The target is the archaeal DNA-directed RNA polymerase subunit Rpo4, or possibly one domain of it: MIGKEILEEKIIPQAEVREILEEILKNEEEPVYEQKVTLDFLRKFVKISREDAEKAIKELLNLSEKIKPKIAVKLVDLLPSDEDEVRAVFAKERFTLTNDEVGEILKVLDKYRPK

The starting design is a 73-residue, three-helix minibinder: SKETEEAIQKFLTQAAYVAVIFGENEKAREAFRKFVELAKKVIEGEVDEELLEEMESHLSEALEVLKKELEKN

Backbone model:
């Protein structure tokens, strides 16, 4: 069951879960109220498309071995806009990003950042 | 505020998962319903620390129930 996999192991960006909810509600004869409100909540705050989120994640993963899938998803969900915000995403890691590495991350995020 | 933005981001991720997986579990659905009623206020722009704390409490309850259910199966 897809829901169980999401809870236990999958690392899925917010934009993808939003699309999953859109598909669920599109096909339901009896829409679930809590899902409708959650979709409204996601639409209010999550503006990146699923496609752009996937592209951004792939590019981030290719920048450095320091960027694991969980971190890449977090970067795309948060879309940090400056150096301090990027570094905050890595605050619990045992390494420090160089200024060049932060700059490369910001360039990828800016490419896919919604207007 | 920064703390408010961080709380909302956490809720977006967790609520999205719960909304997909809560299924037929009545305890999880009831807790999640309480969360979504408060989330409607956030959608309307009503946000304060007490609201966010209540939202976190209800969402955590729903997640806890669902995690136990999935581990049993």

The site is a largely helical surface of Rpo4. Binder helix 1 runs along it, passing the target's Glu85 and Leu78, hydrogen-bonding to its Gln14, and laying nonpolar side chains against a patch formed by target Phe41, Leu42, Phe45 and Val46. Farther along, it meets target Val17, Ile20 and Leu21, and the N-terminal Ile6 and Leu7. Helix 2 covers the target's stretch from Tyr33 to Phe45, with a salt bridge to Glu34, while helix 3 touches only target Leu7.

Every structure and every verdict on binding here comes from computation, not from experiment. Each candidate is made from, and compared with, the best design so far, called the incumbent.

## Positions 5, 17 and 70

Glu5Lys/Tyr17Ile/Leu70Arg outperforms the starting design in silico. Ile17, on helix 1, packs against target Ile6 as the tyrosine did. Position 5 has no steady partner before or after, position 70 on helix 3 gives up a faint touch on target Leu7, and binder Val20 loses target Ile20. These contacts do not explain the gain, and all three edits are carried forward together.

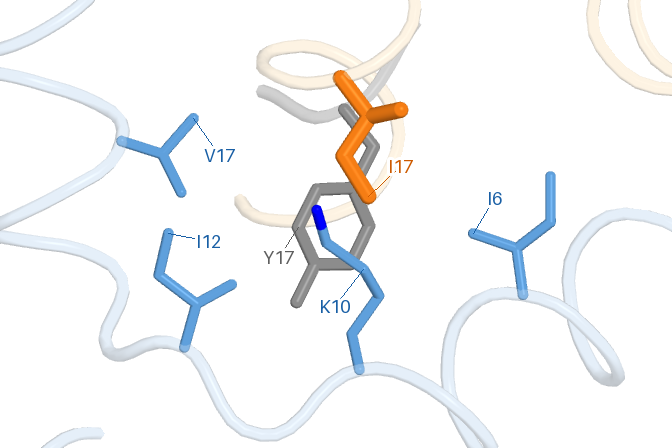
Tyr17Ile beside target Ile6, Lys10, Ile12 and Val17, with the old side chain gray, the new one orange and target residues blue. In every panel, a dashed line is a polar contact in that particular model; only those that persist from model to model count as bonds in the text.

## Serine at position 9

Gln9Ser is predicted to boost binding. The shorter helix 1 residue preserves the hydrogen bonds to target Gln14 and the packing on target Leu78. Nearby, binder Lys5 gains a salt bridge to target Glu85, binder Lys2 packs on that glutamate, and binder Ile8 reaches target Phe41. Serine may let the helix settle better while remaining a polar partner. The edit is kept.

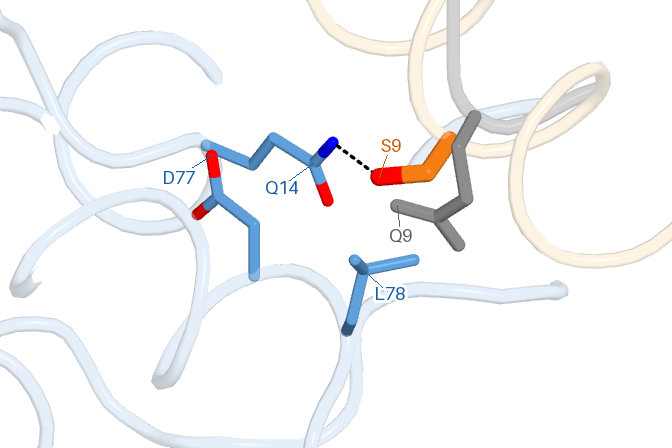
Gln9Ser with target Gln14, Asp77 and Leu78.

## Serine at position 12

Leu12Ser is predicted to destabilize the complex severely. From the middle of helix 1, leucine packs on target Gln14, Phe41, Leu42, Phe45 and Val46; serine only grazes the first three. Binder Ala16 and Phe35 also lose packing. A small hydroxyl side chain probably leaves this hydrophobic patch unfilled, so Leu12 stays.

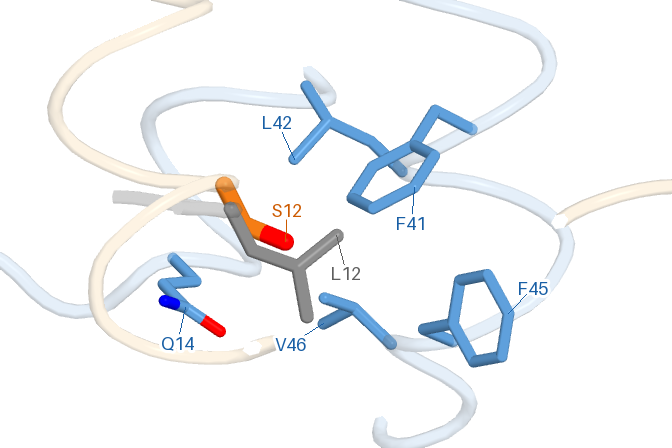
Leu12Ser against target Gln14, Phe41, Leu42, Phe45 and Val46.

## Isoleucine at position 20

With Val20Ile, the candidate outperforms the incumbent in silico. Valine, late in helix 1, reaches target Ile24, whereas isoleucine reaches both Ile24 and the target's own Ile20. Binder Arg70 also comes to rest on target Lys4. The extra carbon plausibly fills spare room among aliphatic side chains, and this design becomes the incumbent.

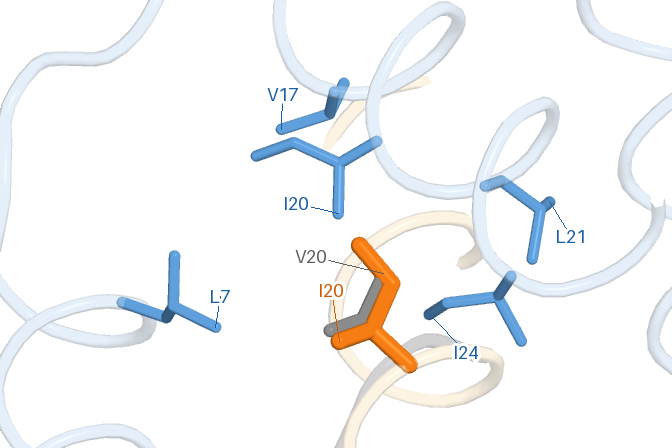
Val20Ile among target Leu7, Val17, Ile20, Leu21 and Ile24.

## Glutamine at position 12

Leu12Gln is predicted to diminish binding sharply. Glutamine retains most of leucine's neighbors, although it misses target Val46, and binder Phe35 and Arg70 lose target Phe41 and Lys4, respectively. Reach alone is evidently insufficient: an amide is probably costly to bury among nonpolar groups that cannot replace its hydrogen bonds to water. The edit is discarded.

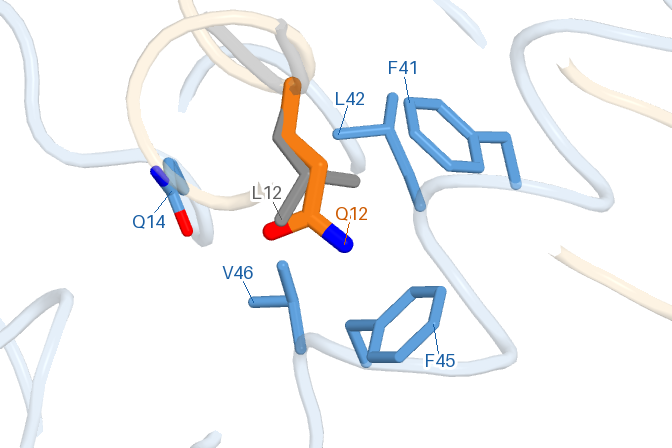
Leu12Gln with target Gln14, Phe41, Leu42, Phe45 and Val46.

## Glutamine at position 19

Ala19Gln underperforms in silico by a wide margin. This helix 1 alanine nestles against target Leu21, Gln35 and Thr38, with a backbone hydrogen bond to Gln35. Glutamine picks up target Glu34 but forfeits Leu21 and the hydrogen bond, while binder Phe22 slips off target Val32 and Glu34. The longer side chain seems to wedge apart a close fit, and alanine is retained.

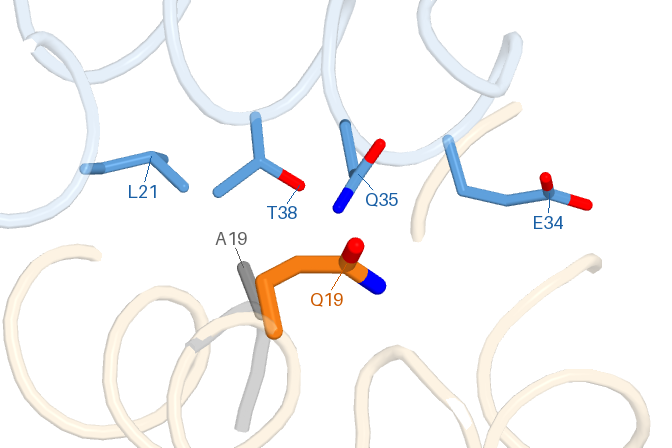
Ala19Gln beside target Leu21, Glu34, Gln35 and Thr38.

## Positions 2, 9, 32 and 37

Lys2Leu/Ser9Asn/Phe32Leu/Glu37Asn is predicted to destabilize the complex greatly. Leu2 adds packing on target Ala88, and Leu32 still meets target Glu34. However, Asn9 lacks serine's backbone hydrogen bond to target Gln14, and Asn37, on helix 2, drops the glutamate's hydrogen bond to target Tyr33. Those polar losses may matter, but no single edit can be blamed, and none is adopted here.

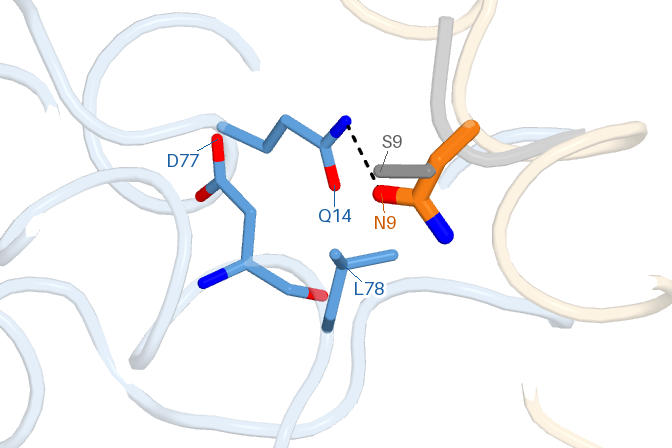
Ser9Asn with target Gln14, Asp77 and Leu78.

## Lysine at position 15

Ala15Lys underperforms drastically in silico. The helix 1 alanine lies just within reach of target Thr38, and with lysine there the complex has no reliably predicted arrangement, so new contacts cannot be read. One possibility is that the gap cannot hold a long, charged side chain. Ala15 remains.

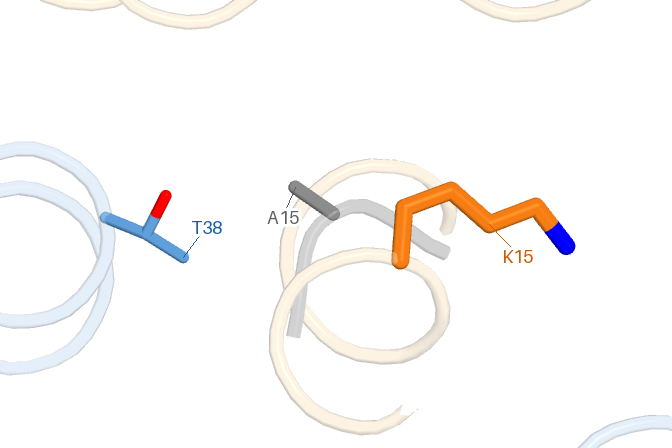
Ala15Lys near target Thr38, with the variant laid onto the earlier design's pose.

## Glutamate at position 9

For Ser9Glu, predicted binding is greatly diminished. Glutamate maintains the hydrogen bonds to target Gln14 and the packing on target Leu78, but puts a negative charge near target Asp77. Binder Ile8 and Phe35 both lose target Phe41. Since similarly sized glutamine served in earlier incumbents, charge repulsion is a likely contributor. Serine stays.

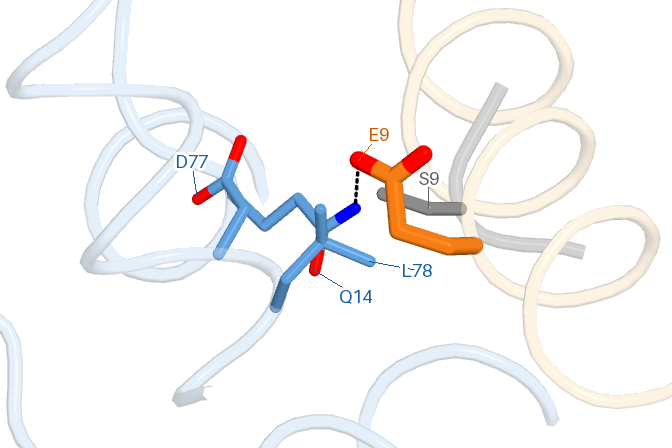
Ser9Glu beside target Gln14, Asp77 and Leu78.

## Positions 8, 17 and 39

Ile8Ala/Ile17Met/Ala39Ser is predicted to destabilize the complex markedly and is set aside. Ala8 still meets target Phe41 and Phe45, and Ser39 on helix 2 still meets Phe41, but one is now smaller and the other more polar. Met17 contacts target Ile6 in place of Leu7. Binder Phe11 and Leu12 lose target Phe41 and Phe45, respectively, suggesting that the edits jointly loosen the cover over these rings.

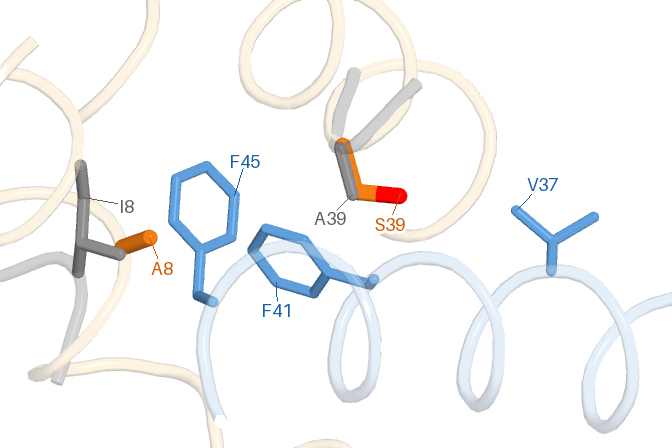
Ile8Ala and Ala39Ser around target Val37, Phe41 and Phe45.

## Positions 2, 6, 7 and 16

Lys2Leu/Glu6Leu/Ala7Arg/Ala16Gly, all on helix 1, is predicted to stabilize the complex. Leu2 extends its packing from target Glu85 to Ala88, and Leu6 replaces an acid with a hydrophobic partner for target Leu78. Arg7, like the alanine, has no steady contact, while Gly16 only brushes target Val17, Thr38 and Leu42, where alanine packed on Val17 and Leu42. Added nonpolar burial could explain the gain, though no edit is isolated. All four pass into the incumbent.

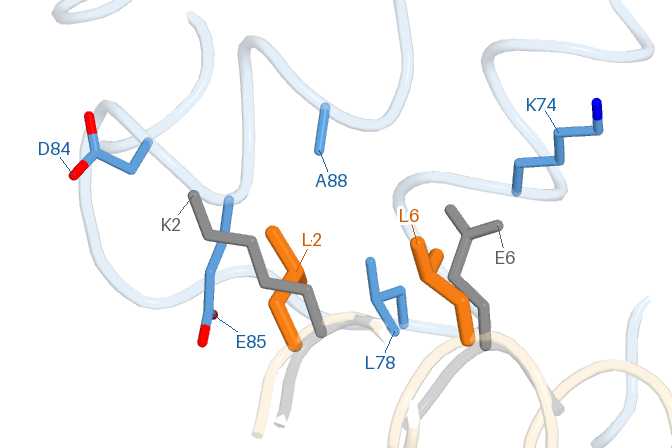
Lys2Leu and Glu6Leu with target Lys74, Leu78, Asp84, Glu85 and Ala88.

## Glutamate at position 16

Gly16Glu heavily underperforms the new incumbent in silico. Glutamate holds no steady contact, even with the residues glycine brushed. Binder Ala19 loses its packing on target Leu21 and Gln35, and binder Ile20 loses target Ile20. As both alanine and glycine fit here, a large charged group probably displaces the helix from a tight, mostly nonpolar spot. Glycine is kept.

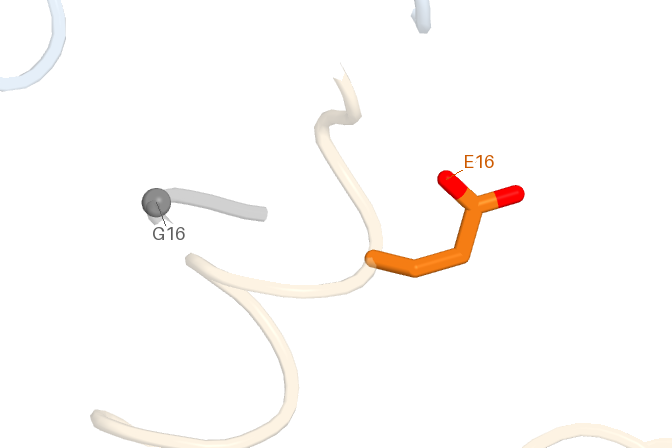
Gly16Glu, with the old binder laid onto the new pose and no target residue close enough to be drawn.

## Lysine at position 9

Ser9Lys is predicted to diminish binding steeply and is not retained. Lysine keeps only the backbone hydrogen bond to target Gln14, while bonding to the target backbone at Phe45 and Asp77 and packing on Asp77 and Leu78. Binder Leu2 loses target Ala88. The added contacts do not account for the decline; considering glutamate too, this position may accommodate either charge poorly.

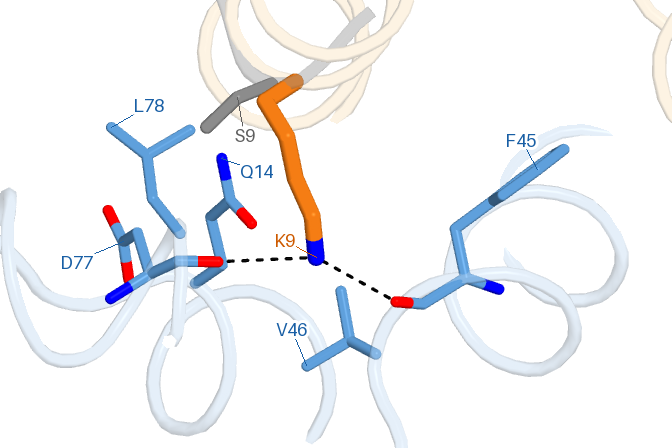
Ser9Lys among target Gln14, Phe45, Val46, Asp77 and Leu78.

## Positions 6, 15, 19 and 22

Leu6Met/Ala15Leu/Ala19Arg/Phe22Tyr underperforms severely in silico and is dropped. No dependable binding geometry emerges, so the fate of the old contacts, including binder Phe22 against target Val32, Glu34 and Gln35, is unknown. Enlarging both alanines beside target Thr38 is a plausible cause, given the earlier single edits at 15 and 19, but remains an inference.

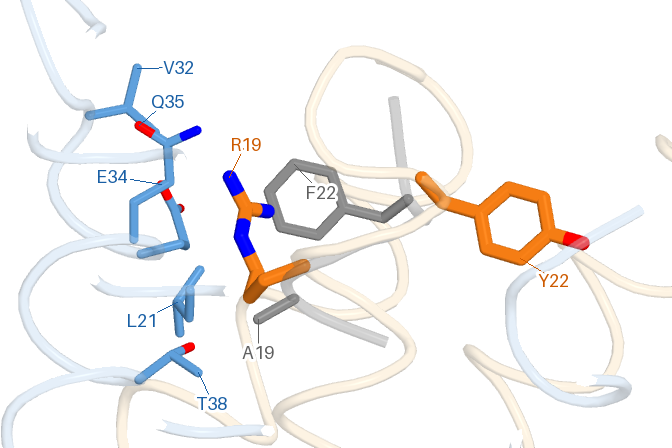
Ala19Arg and Phe22Tyr with target Leu21, Val32, Glu34, Gln35 and Thr38.

## Positions 21, 29 and 63

Ile21Lys/Arg29Lys/Leu63Ile leaves predicted binding essentially unchanged. Lys21 keeps target Leu7 but loses Gly3, and Lys29 on helix 2 packs on target Glu34 without arginine's salt bridge. Ile63 on helix 3 preserves contact with target Leu7, which binder Ile17 now also reaches. These positions appear fairly tolerant, unless gains and losses cancel. The incumbent stands.

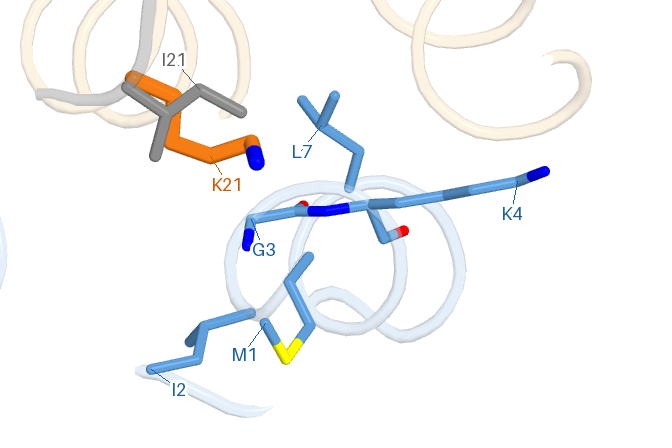
Ile21Lys beside target Met1, Ile2, Gly3, Lys4 and Leu7.

## Positions 2, 12 and 70

Leu2Ile/Leu12Ser/Arg70Leu is predicted to diminish binding. Ile2 keeps target Glu85 and Ala88, and Leu70 trades target Met1 for Gly3 and Leu7. Ser12 retains only target Gln14, abandoning the hydrophobic patch, and binder Phe35 loses target Phe41. Serine is the likely liability, given its effect alone, although the drop is milder in this setting. The candidate is rejected.

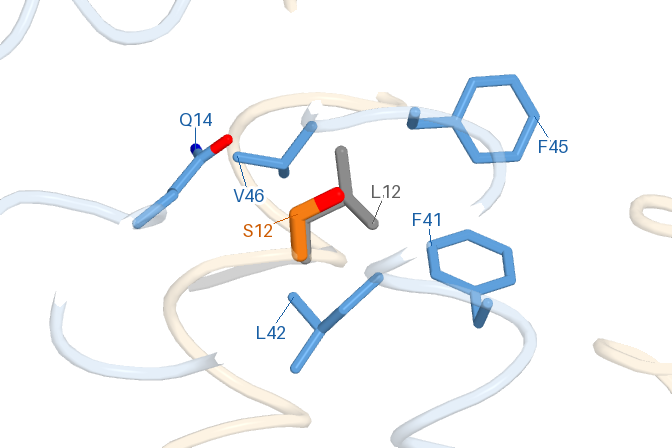
Leu12Ser facing target Gln14, Phe41, Leu42, Phe45 and Val46.

## Positions 6, 32, 42 and 70

Leu6Asn/Phe32Trp/Val42Ala/Arg70Lys is predicted to destabilize the complex strongly. Asn6 merely skims target Leu78 and Lys74, and Ala42 on helix 2 barely reaches target Phe41 and Phe45, all but ending the packing that leucine and valine supplied. Trp32 gains a hydrogen bond to target Thr38, and Lys70 shifts from target Met1 to Lys4. Lost hydrophobic contact may outweigh the new bond, and the incumbent is unchanged.

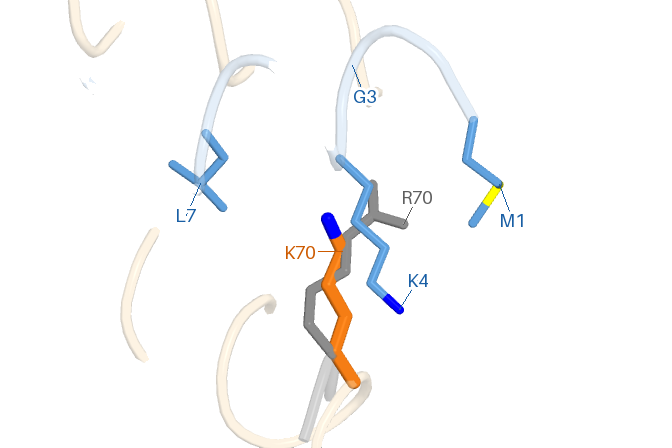
Arg70Lys near target Met1, Gly3, Lys4 and Leu7.

## Phenylalanine at position 12

Leu12Phe underperforms by a large margin in silico. The ring meets target Phe41 and Phe45 but loses Gln14 and Leu42. Binder Ile8 also leaves target Phe45, and binder Phe11 and Phe35 leave Phe41. The pocket apparently demands shape as well as hydrophobicity, with a rigid ring disturbing the surrounding packing. Leucine is retained.

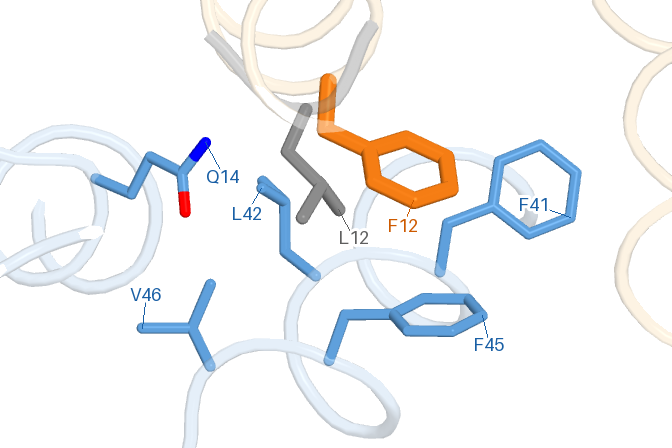
Leu12Phe against target Gln14, Phe41, Leu42, Phe45 and Val46.

## Positions 8, 11 and 21

Ile8Phe/Phe11Leu/Ile21Val performs about level with the incumbent in silico. Phe8 adds target Phe41 to its contact with Phe45, Leu11 still covers Phe41, and Val21 keeps target Gly3 but loses Leu7, which binder Ile17 picks up. Binder Leu6 loses target Leu78. The rim of the aromatic patch seems to accept nonpolar exchanges, but these edits are not carried forward.

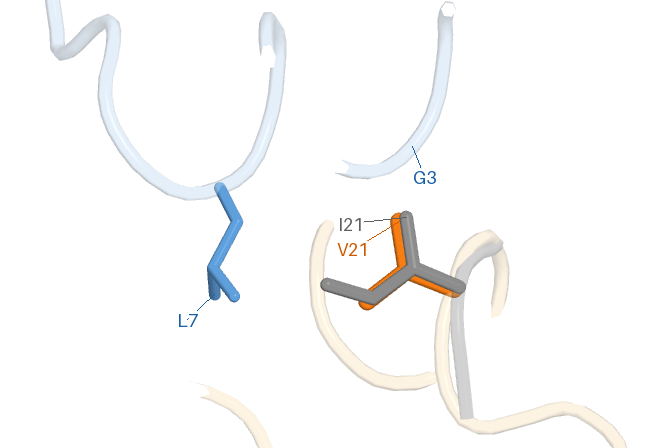
Ile21Val with target Gly3 and Leu7.

## The resulting design

The best design overall carries Lys2Leu/Glu5Lys/Glu6Leu/Ala7Arg/Gln9Ser/Ala16Gly/Tyr17Ile/Val20Ile/Leu70Arg. It far outperforms the starting design in silico, and its interface is predicted with confidence.

Its sequence is: SLETKLRISKFLTQAGIVAIIFGENEKAREAFRKFVELAKKVIEGEVDEELLEEMESHLSEALEVLKKEREKN

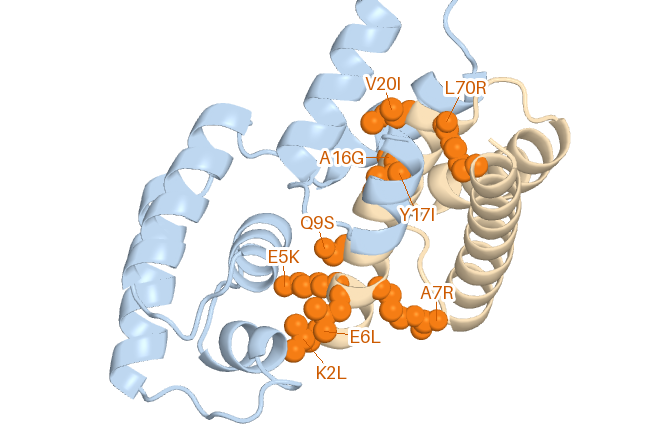
The whole final complex, with the target pale blue, the binder pale orange and side chains that differ from the start as orange spheres.

## What Rpo4 asks of a binder

The predictions favor a close-fitting helix 1 anchored by leucine at position 12, against target Phe41, Leu42 and Phe45; smaller, polar and aromatic replacements all fare poorly. Nonpolar residues at binder positions 8, 11, 39 and 42 appear to support this anchor, although that evidence comes from combined edits. Positions 15, 16 and 19 are best kept small, with alanine at 15 and 19 and glycine or alanine at 16. Position 20 favors isoleucine over valine, and position 9 favors a small, neutral serine that hydrogen-bonds to target Gln14.

Less firmly, the predictions support leucines at binder positions 2 and 6, toward target Ala88 and Leu78, and retention of the helix 2 hydrogen bond to target Tyr33. Positions 21, 29 and 63 seem more forgiving. What the predictions disfavor most clearly is either charge at position 9, a long side chain where helix 1 passes target Thr38, and disruption of the packing around target Phe41 and Phe45.